# Minibinder variants against Ascaridoidea thioredoxin domain-containing protein 17

A loop cysteine marked one edge of the binding site on thioredoxin domain-containing protein 17 from Ascaridoidea. From there the site ran over a short strand and a helical stretch, where leucines lay among charged side chains. All structures here were generated by a model, and all effects on binding were computed from them rather than measured.

Target, possibly one domain of the protein: MTTALCSSMSLLFCCYLITRNEIDVFHVGALQMVFEKVAVEGYEALKKAIEGSRARTVILFTGSKDSGKSWCPDCIAAEPVIARVIGELSSSNFANEHDIRFIECSVGSREYWKNAKNPFRTDDHFKLSCIPTLIEYGVKGKKLSEVQLTNETLVKELLMDDE

Starting minibinder: LRRKIYKIVKTLKEISFMILDEGNELLKSGKISEEEAKEMMKMGYEIMKIAIKIKKLAEEILKKEDKRRQ

Predicted structure:
Amino acid sequence: MTTALCSSMSLLFCCYLITRNEIDVFHVGALQMVFEKVAVEGYEALKKAIEGSRARTVILFTGSKDSGKSWCPDCIAAEPVIARVIGELSSSNFANEHDIRFIECSVGSREYWKNAKNPFRTDDHFKLSCIPTLIEYGVKGKKLSEVQLTNETLVKELLMDDE
Amino acid sequence: LRRKIYKIVKTLKEISFMILDEGNELLKSGKISEEEAKEMMKMGYEIMKIAIKIKKLAEEILKKEDKRRQ
């Protein structure tokens, strides 16, 4: 046991979990930056996930899945592209240099989504007109939707911070 | 140089996203055809590619300047 690392119970516990291949959730070395992925269902859960966040937050809005199948064909088409980009960025120097939260949010059933009064369509922070939609929360103009989300370059550039 | 170039890149990316979003909204509202929307998306993507290229060139130039000062 090294004095610096082993004097911290949380660090020692994290090292133990890494040797057991259990660590994806614990983010070893997260003393600097965290590339966090969160999945939520519905508007209220989304609002809670955003609450108190100080990190740059990017939200993907999708249709819910029934028995593992999304009712939204464009969401199905976008899923592998977004997964590839997220995988690339989370395993690269980007993840070490940026504190970012990626939230995958289900907007619910097709019937719920079709209701023009649902809060995803009426909340000025989202004002969704279609799904899938990818936005950066609180940043006007950073938005991609539908077939645009099958373009890996566009998805990557939305997620990257140019500052 | 660095601040101005990065502002240009940021602006081009913003324009790209605006064109993409407007093209989709006009299509959904029935104001343009699918072919017209595809042309707008193509132009938005070309602007994004230009922004990326400018950023790469600027980073190469700045890297050379840093080495020269050493």

The 70-residue binder met the target with two helices. Below, residues numbered up to 70 are the binder's and higher ones are the target's. Each variant was made from the best design so far, the incumbent, and compared with it. Mutations were carried forward only where stated.

1. K31E, Y45E and K49L changed a loop and helix 2. Tyr45 had rested on the target's Asn151, Thr153 and Leu154, while neither lysine had a lasting contact. Computed binding stayed about level, and the starting design remained the incumbent. Glu45 hydrogen-bonded to Asn151, Leu49 grazed Thr153, and Lys10 lost its salt bridge to Glu163. The new contacts may have offset those lost.

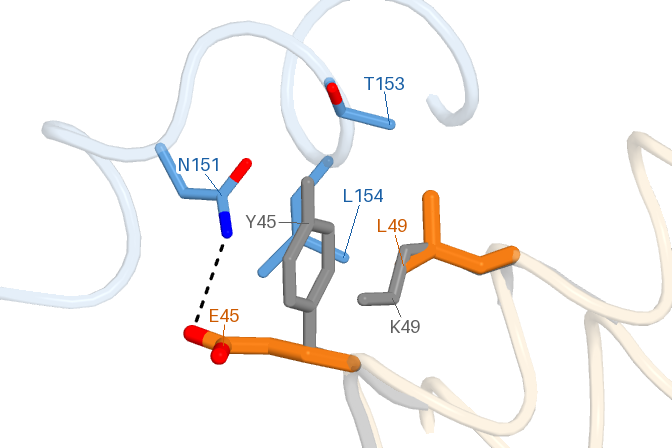
Y45E and K49L near Asn151, Thr153 and Leu154, with old side chains gray, new ones orange and target residues blue. Dashes in these pictures mark polar contacts in a single prediction; the text goes by what most predictions agree on, which may be fewer bonds.

2. E25S, Y45N and I52E spanned both helices. Glu25 had hydrogen-bonded to Ser129 and paired with Lys143, Tyr45 had covered the patch around Leu154, and Ile52 had leaned against Glu157. The predicted effect was strongly negative. The model could not place the binder reliably. Possibly Glu52 repelled Glu157 while the small Asn45 left Leu154 exposed.

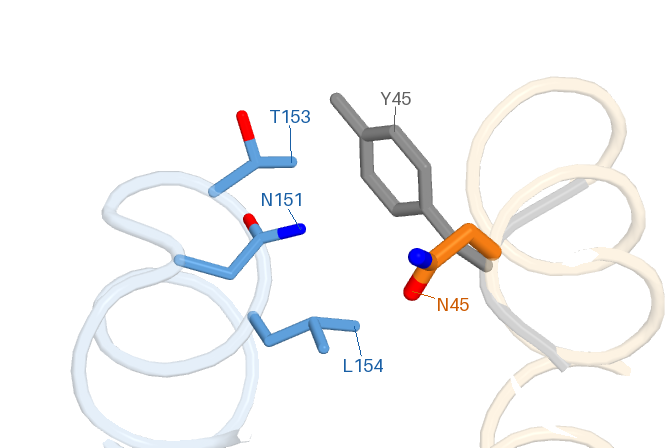
Y45N overlaid on the incumbent's pose, near Asn151, Thr153 and Leu154.

3. K28R and K55H replaced a lysine on each helix. Lys28 had lain against Cys130 and formed a salt bridge with Glu146, and Lys55 had paired with Asp162. Computed binding went down. Arg28 kept the old partners and added a hydrogen bond to the Ser129 backbone, but His55 made no lasting contact, and Lys13 loosened its hold on Glu157 and Asp162. A shorter, mostly neutral histidine probably suited that acidic patch less well.

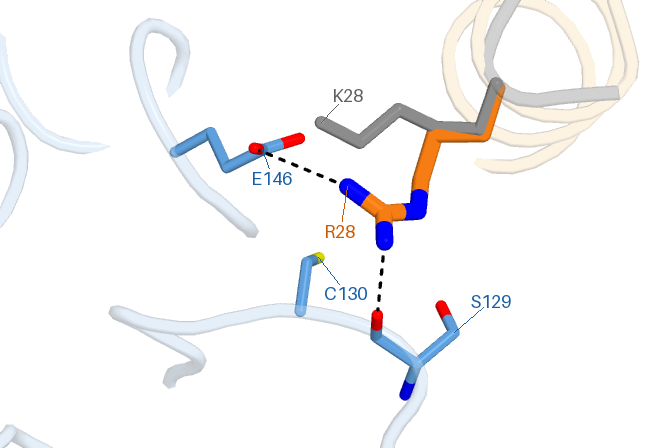
K28R beside Ser129, Cys130 and Glu146.

4. F17L and L20E altered the middle of helix 1. Phe17 had nestled against Lys142, Leu144 and Leu158, while Leu20 had touched Leu154 and made a backbone hydrogen bond to Gln148. By the model, the variant was far less likely to bind. No dependable pose emerged. Removing a ring and putting a carboxylate beside Leu154 could each have disrupted the hydrophobic center of the interface.

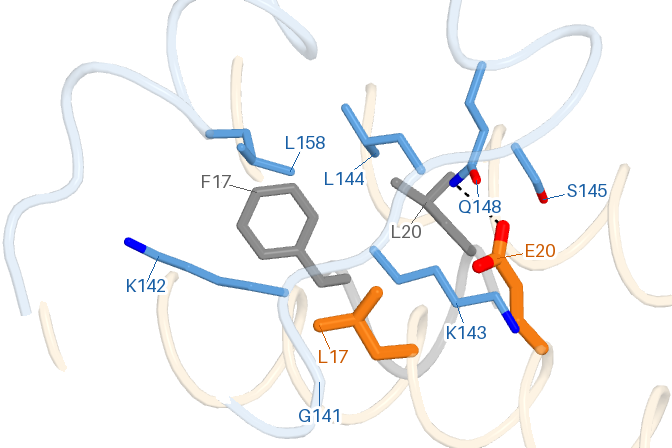
F17L and L20E facing Lys142, Leu144, Gln148 and Leu158.

5. E25D and K28R preserved the charges near the end of helix 1. Glu25 had engaged Ser129 and Lys143, and Lys28 had met Cys130 and Glu146. The predicted effect was roughly neutral. The shorter Asp25 fell out of contact, whereas Arg28 retained the lysine's partners and reached the Ser129 backbone. Either the Glu25 contacts mattered little or arginine made up for them.

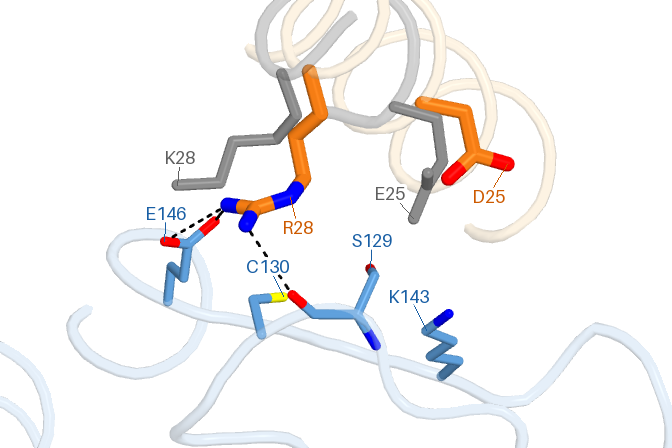
E25D and K28R with Ser129, Cys130, Lys143 and Glu146.

6. F17I and L20I put isoleucines where Phe17 had met Lys142, Leu144 and Leu158 and where Leu20 had met Gln148 and Leu154. Computed binding dropped sharply. The binder's placement became uncertain. Since both positions stayed hydrophobic, shape probably mattered: isoleucine branches close to the backbone, lacks the reach of phenylalanine and favors helices less than leucine does.

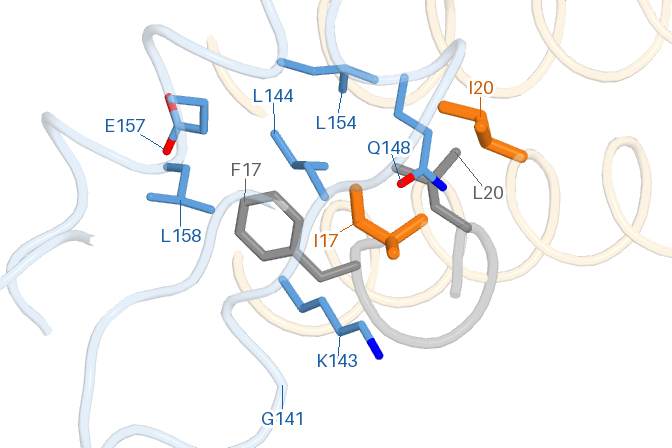
F17I and L20I opposite Leu144, Gln148, Leu154 and Leu158.

7. V9I, D21N and K49L came together. Asp21 on helix 1 had lain against Lys143 in a salt bridge, while Val9 and Lys49 had no stable partners on the target. The combination was expected to enhance affinity, and it became the incumbent. Asn21 stayed against Lys143 and hydrogen-bonded to the Gly141 backbone, Leu49 brushed Thr153, and Ile9 remained out of contact. Unlike a carboxylate, an amide can donate a hydrogen bond to a backbone carbonyl, which may explain the gain, although no variant isolated D21N.

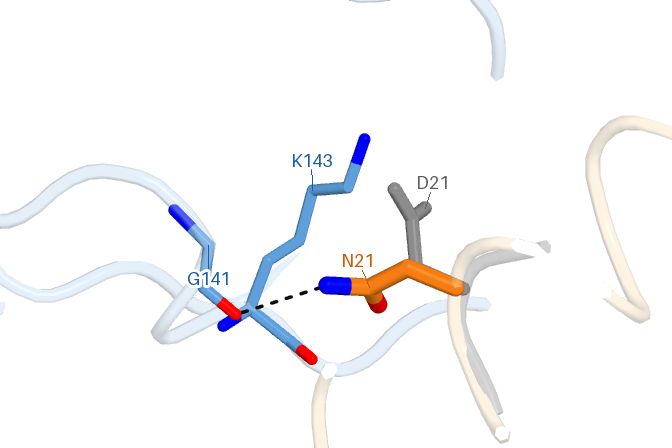
D21N next to Gly141 and Lys143.

8. F17I and E25D both fell on helix 1. Phe17 had sat against Lys142, Leu144 and Leu158, and Glu25 by now only skimmed Ser129 and Lys143. The model gave a large negative effect on binding. Ile17 made only glancing contact with Gly141, Lys143 and Leu144, Asp25 held nothing, and Lys13 lost its packing and backbone hydrogen bond at the acidic patch. Because E25D had been tolerated in variant 5, the missing ring was the likelier cause.

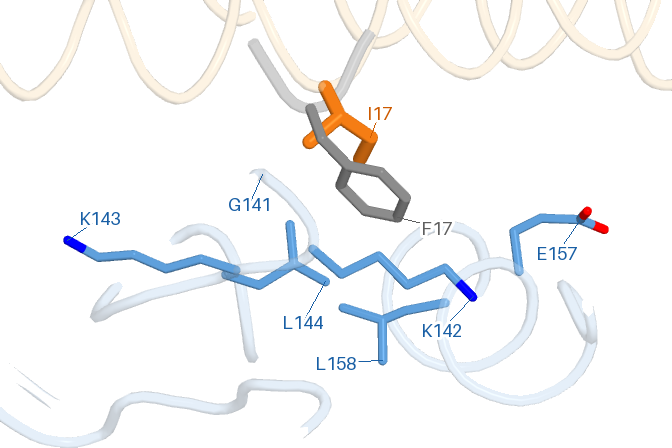
F17I among Gly141, Lys142, Lys143, Leu144 and Leu158.

9. K13S and F17W changed successive turns of helix 1. Lys13 had lain along Glu157 and Asp162, pairing with their charges and hydrogen-bonding to the Glu157 backbone, and Phe17 had adjoined Leu144 and Leu158. The pair was expected to reduce affinity greatly. No convincing complex was found. Serine presumably could not replace the salt bridges, and tryptophan may have been too bulky.

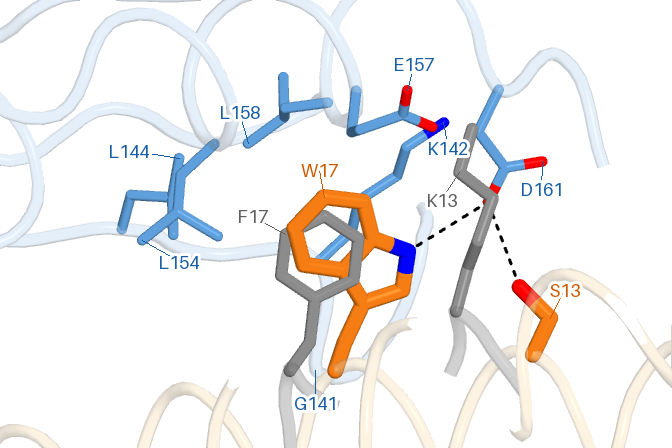
K13S and F17W near Lys142, Leu144, Glu157 and Leu158.

10. N24H and I52V changed one residue on each helix. Asn24 had hydrogen-bonded to Ser145, and Ile52 had rested on Glu157. Computed binding went up, and both mutations passed into the new incumbent. His24 lay against Cys130 and Ser145 and hydrogen-bonded to Glu146, while Lys28 gave up its contact with Cys130. Val52 still reached Glu157. The imidazole plausibly helped by offering both a flat surface and a polar group, though its share was not separated from that of Val52.

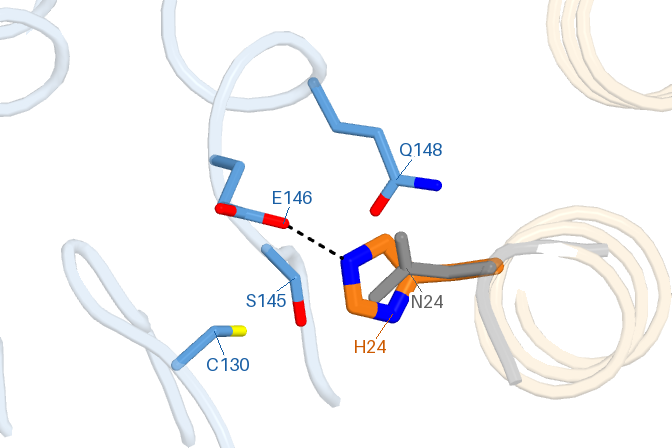
N24H with Cys130, Ser145, Glu146 and Gln148.

11. E59H and E65Y replaced glutamates late in helix 2, neither in regular contact with the target. Predicted affinity hardly moved, and the incumbent stayed. The new side chains found no partners either, probably because they lay outside the interface.

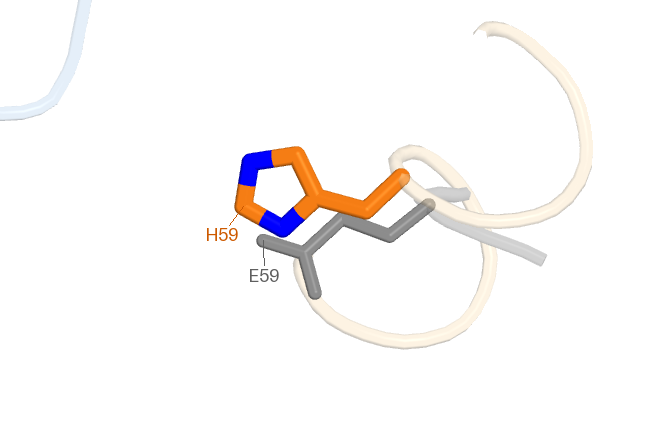
E59H, with no target residue near enough to draw.

12. Y6R, L20I and K28A were spread along helix 1. Tyr6 had grazed Asp162, Leu20 had fitted against Gln148 and Leu154, and Lys28 had paired with Glu146. The predicted effect was negative. Arg6 only brushed Asp162 and Glu163, Ile20 kept the leucine's contacts, and Asn21 gained a hydrogen bond to the Lys143 backbone. Ala28 lost the salt bridge, the most visible explanation, although a subtler cost from isoleucine remained possible.

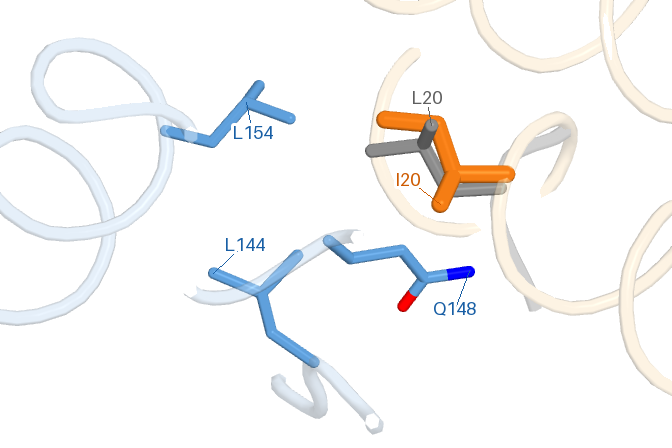
L20I beside Leu144, Gln148 and Leu154.

13. F17T, K28H and M48K all involved contact residues. Phe17 had touched Lys142, Leu144 and Leu158, Lys28 had bridged to Glu146, and Met48 on helix 2 had lain across Leu154 and Glu157. Binding became much less likely, by the model. The pose was too uncertain to read. A small polar residue at 17 and a charge at 48 probably both matched the target's leucines poorly.

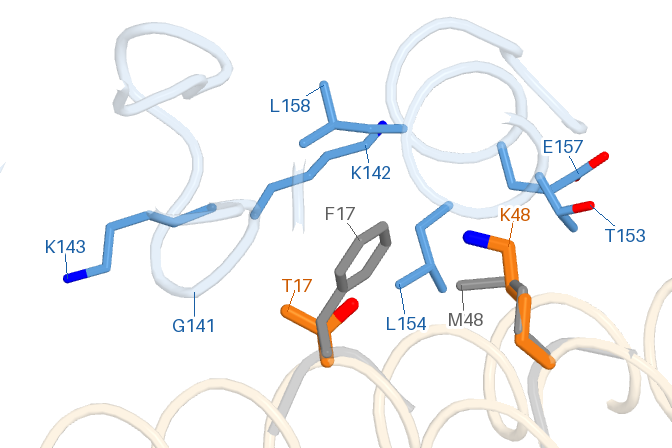
F17T and M48K overlaid on the incumbent's pose, near Lys142, Leu154, Glu157 and Leu158.

14. K13E reversed the charge of the lysine that had held Glu157 and Asp162, and L20M replaced the leucine against Gln148 and Leu154. Computed binding fell steeply. The model settled on no trustworthy arrangement. Repulsion between Glu13 and the acidic patch was a likely cause, but the methionine's effect could not be separated.

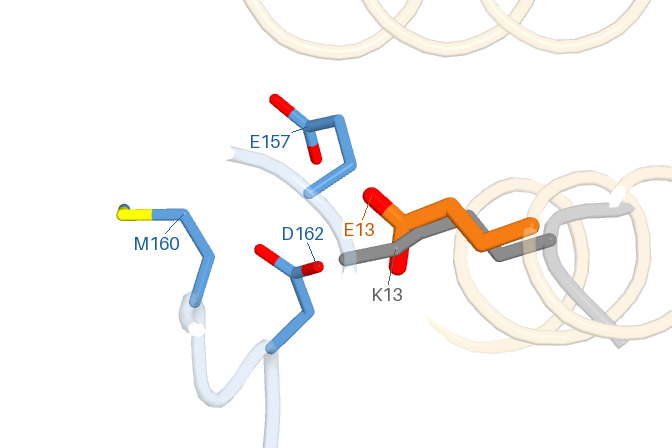
K13E overlaid on the incumbent's pose, by Glu157, Met160 and Asp162.

15. K13N and F17Y put an amide in place of the lysine at Glu157 and Asp162, and added a hydroxyl to the ring at Lys142, Leu144 and Leu158. This was expected to reduce affinity. Tyr17 preserved the ring's contacts, while Asn13 hydrogen-bonded to Asp161 instead of the old partners, and Lys55 lost its salt bridges to Glu157 and Asp162. The contacts pointed to lost charge pairing more than to the tyrosine.

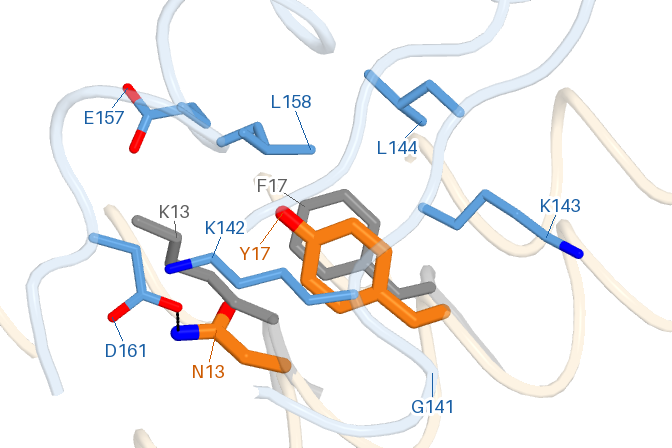
K13N and F17Y with Lys142, Leu144, Glu157, Leu158 and Asp161.

16. E22V on helix 1 and M43A on helix 2 replaced residues with no persistent target contact. The variant was about as likely to bind as the incumbent, by the model, and was not kept. Val22 and Ala43 also stayed clear of the target, which probably explained the indifference.

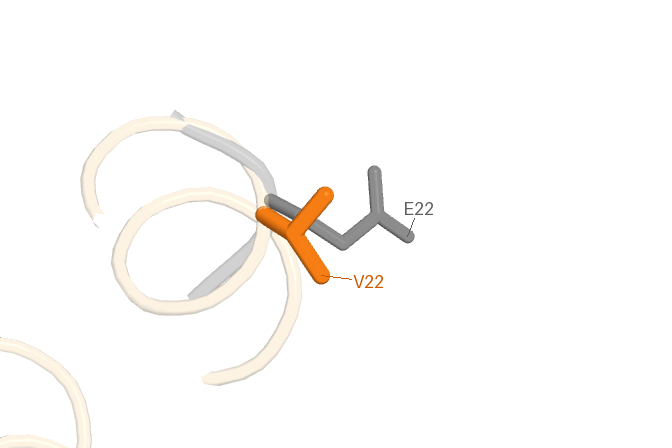
E22V, with no target residue within drawing range.

17. F17H, H24T and K55H reached across the site. Phe17 had adjoined Leu144 and Leu158, His24 had engaged Cys130, Ser145 and Glu146, and Lys55 had paired with Glu157 and Asp162. The predicted effect was negative and large. With no reliable structure, the cause could only be inferred: a more polar ring at 17, a smaller residue at 24 and less charge at 55 may all have contributed.

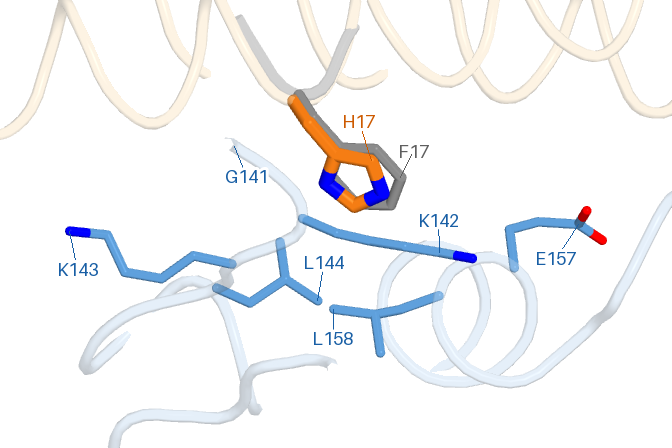
F17H overlaid on the incumbent's pose, among Lys142, Leu144 and Leu158.

18. K13N, F17M and K28F ran along helix 1. Lys13 had held Glu157 and Asp162, Phe17 had met Lys142, Leu144 and Leu158, and Lys28 had paired with Glu146. Computed binding went down by a wide margin. The binder had no well-defined position. Losing both lysines presumably removed their salt bridges, and flexible methionine may have been a poor substitute for a flat ring.

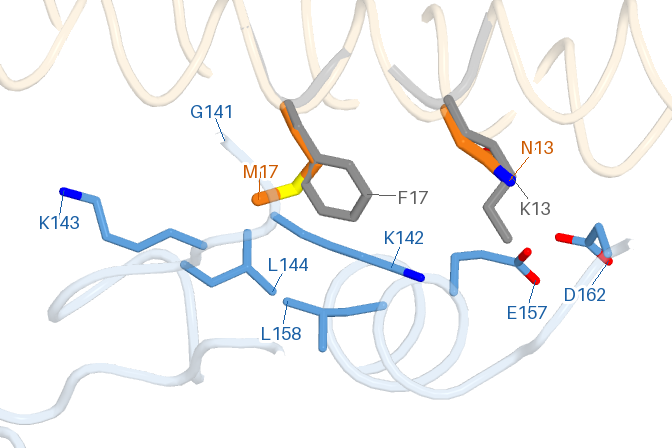
K13N and F17M overlaid on the incumbent's pose, near Leu144, Glu157, Leu158 and Asp162.

The best design overall was variant 10, which carried V9I, D21N, N24H, K49L and I52V. Its computed binding was better than that of the starting design, and its interface was modelled with confidence.

Final minibinder: LRRKIYKIIKTLKEISFMILNEGHELLKSGKISEEEAKEMMKMGYEIMLIAVKIKKLAEEILKKEDKRRQ

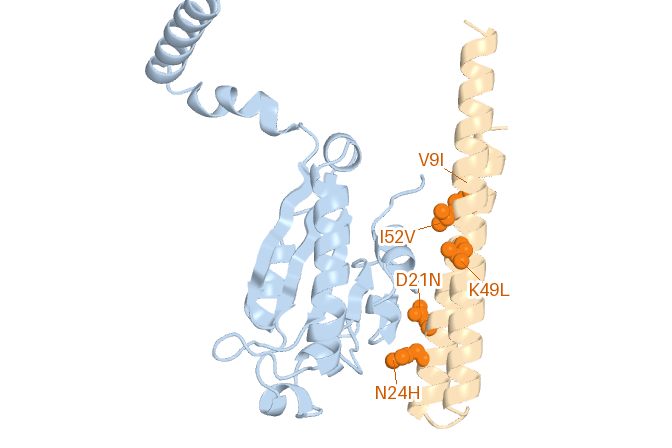
The final complex, with the target pale blue, the binder pale orange and side chains that differ from the start as orange spheres.

The predictions favored a hydrophobic center, with Phe17 against the target's Leu144 and Leu158, and Leu20, Tyr45 and Met48 around Leu154. Met41, never varied, covered Val147 and Gln148. Every variant that replaced Phe17 or Leu20 lowered computed binding, although each carried other mutations. Among those at 17, the tyrosine variant lost least, suggesting a preference for a six-membered aromatic ring. Position 45 seemed more forgiving, since one variant tolerated glutamate there.

Around that center, the model favored lysines at 13 and 55 for Glu157 and Asp162, and lysine or arginine at 28 for Glu146. The improved designs also placed Asn21 at the Gly141 backbone and His24 against Cys130. The predictions argued against removing those positive charges, putting charges at 20 or 48, or giving position 17 an aliphatic, small polar or oversized side chain.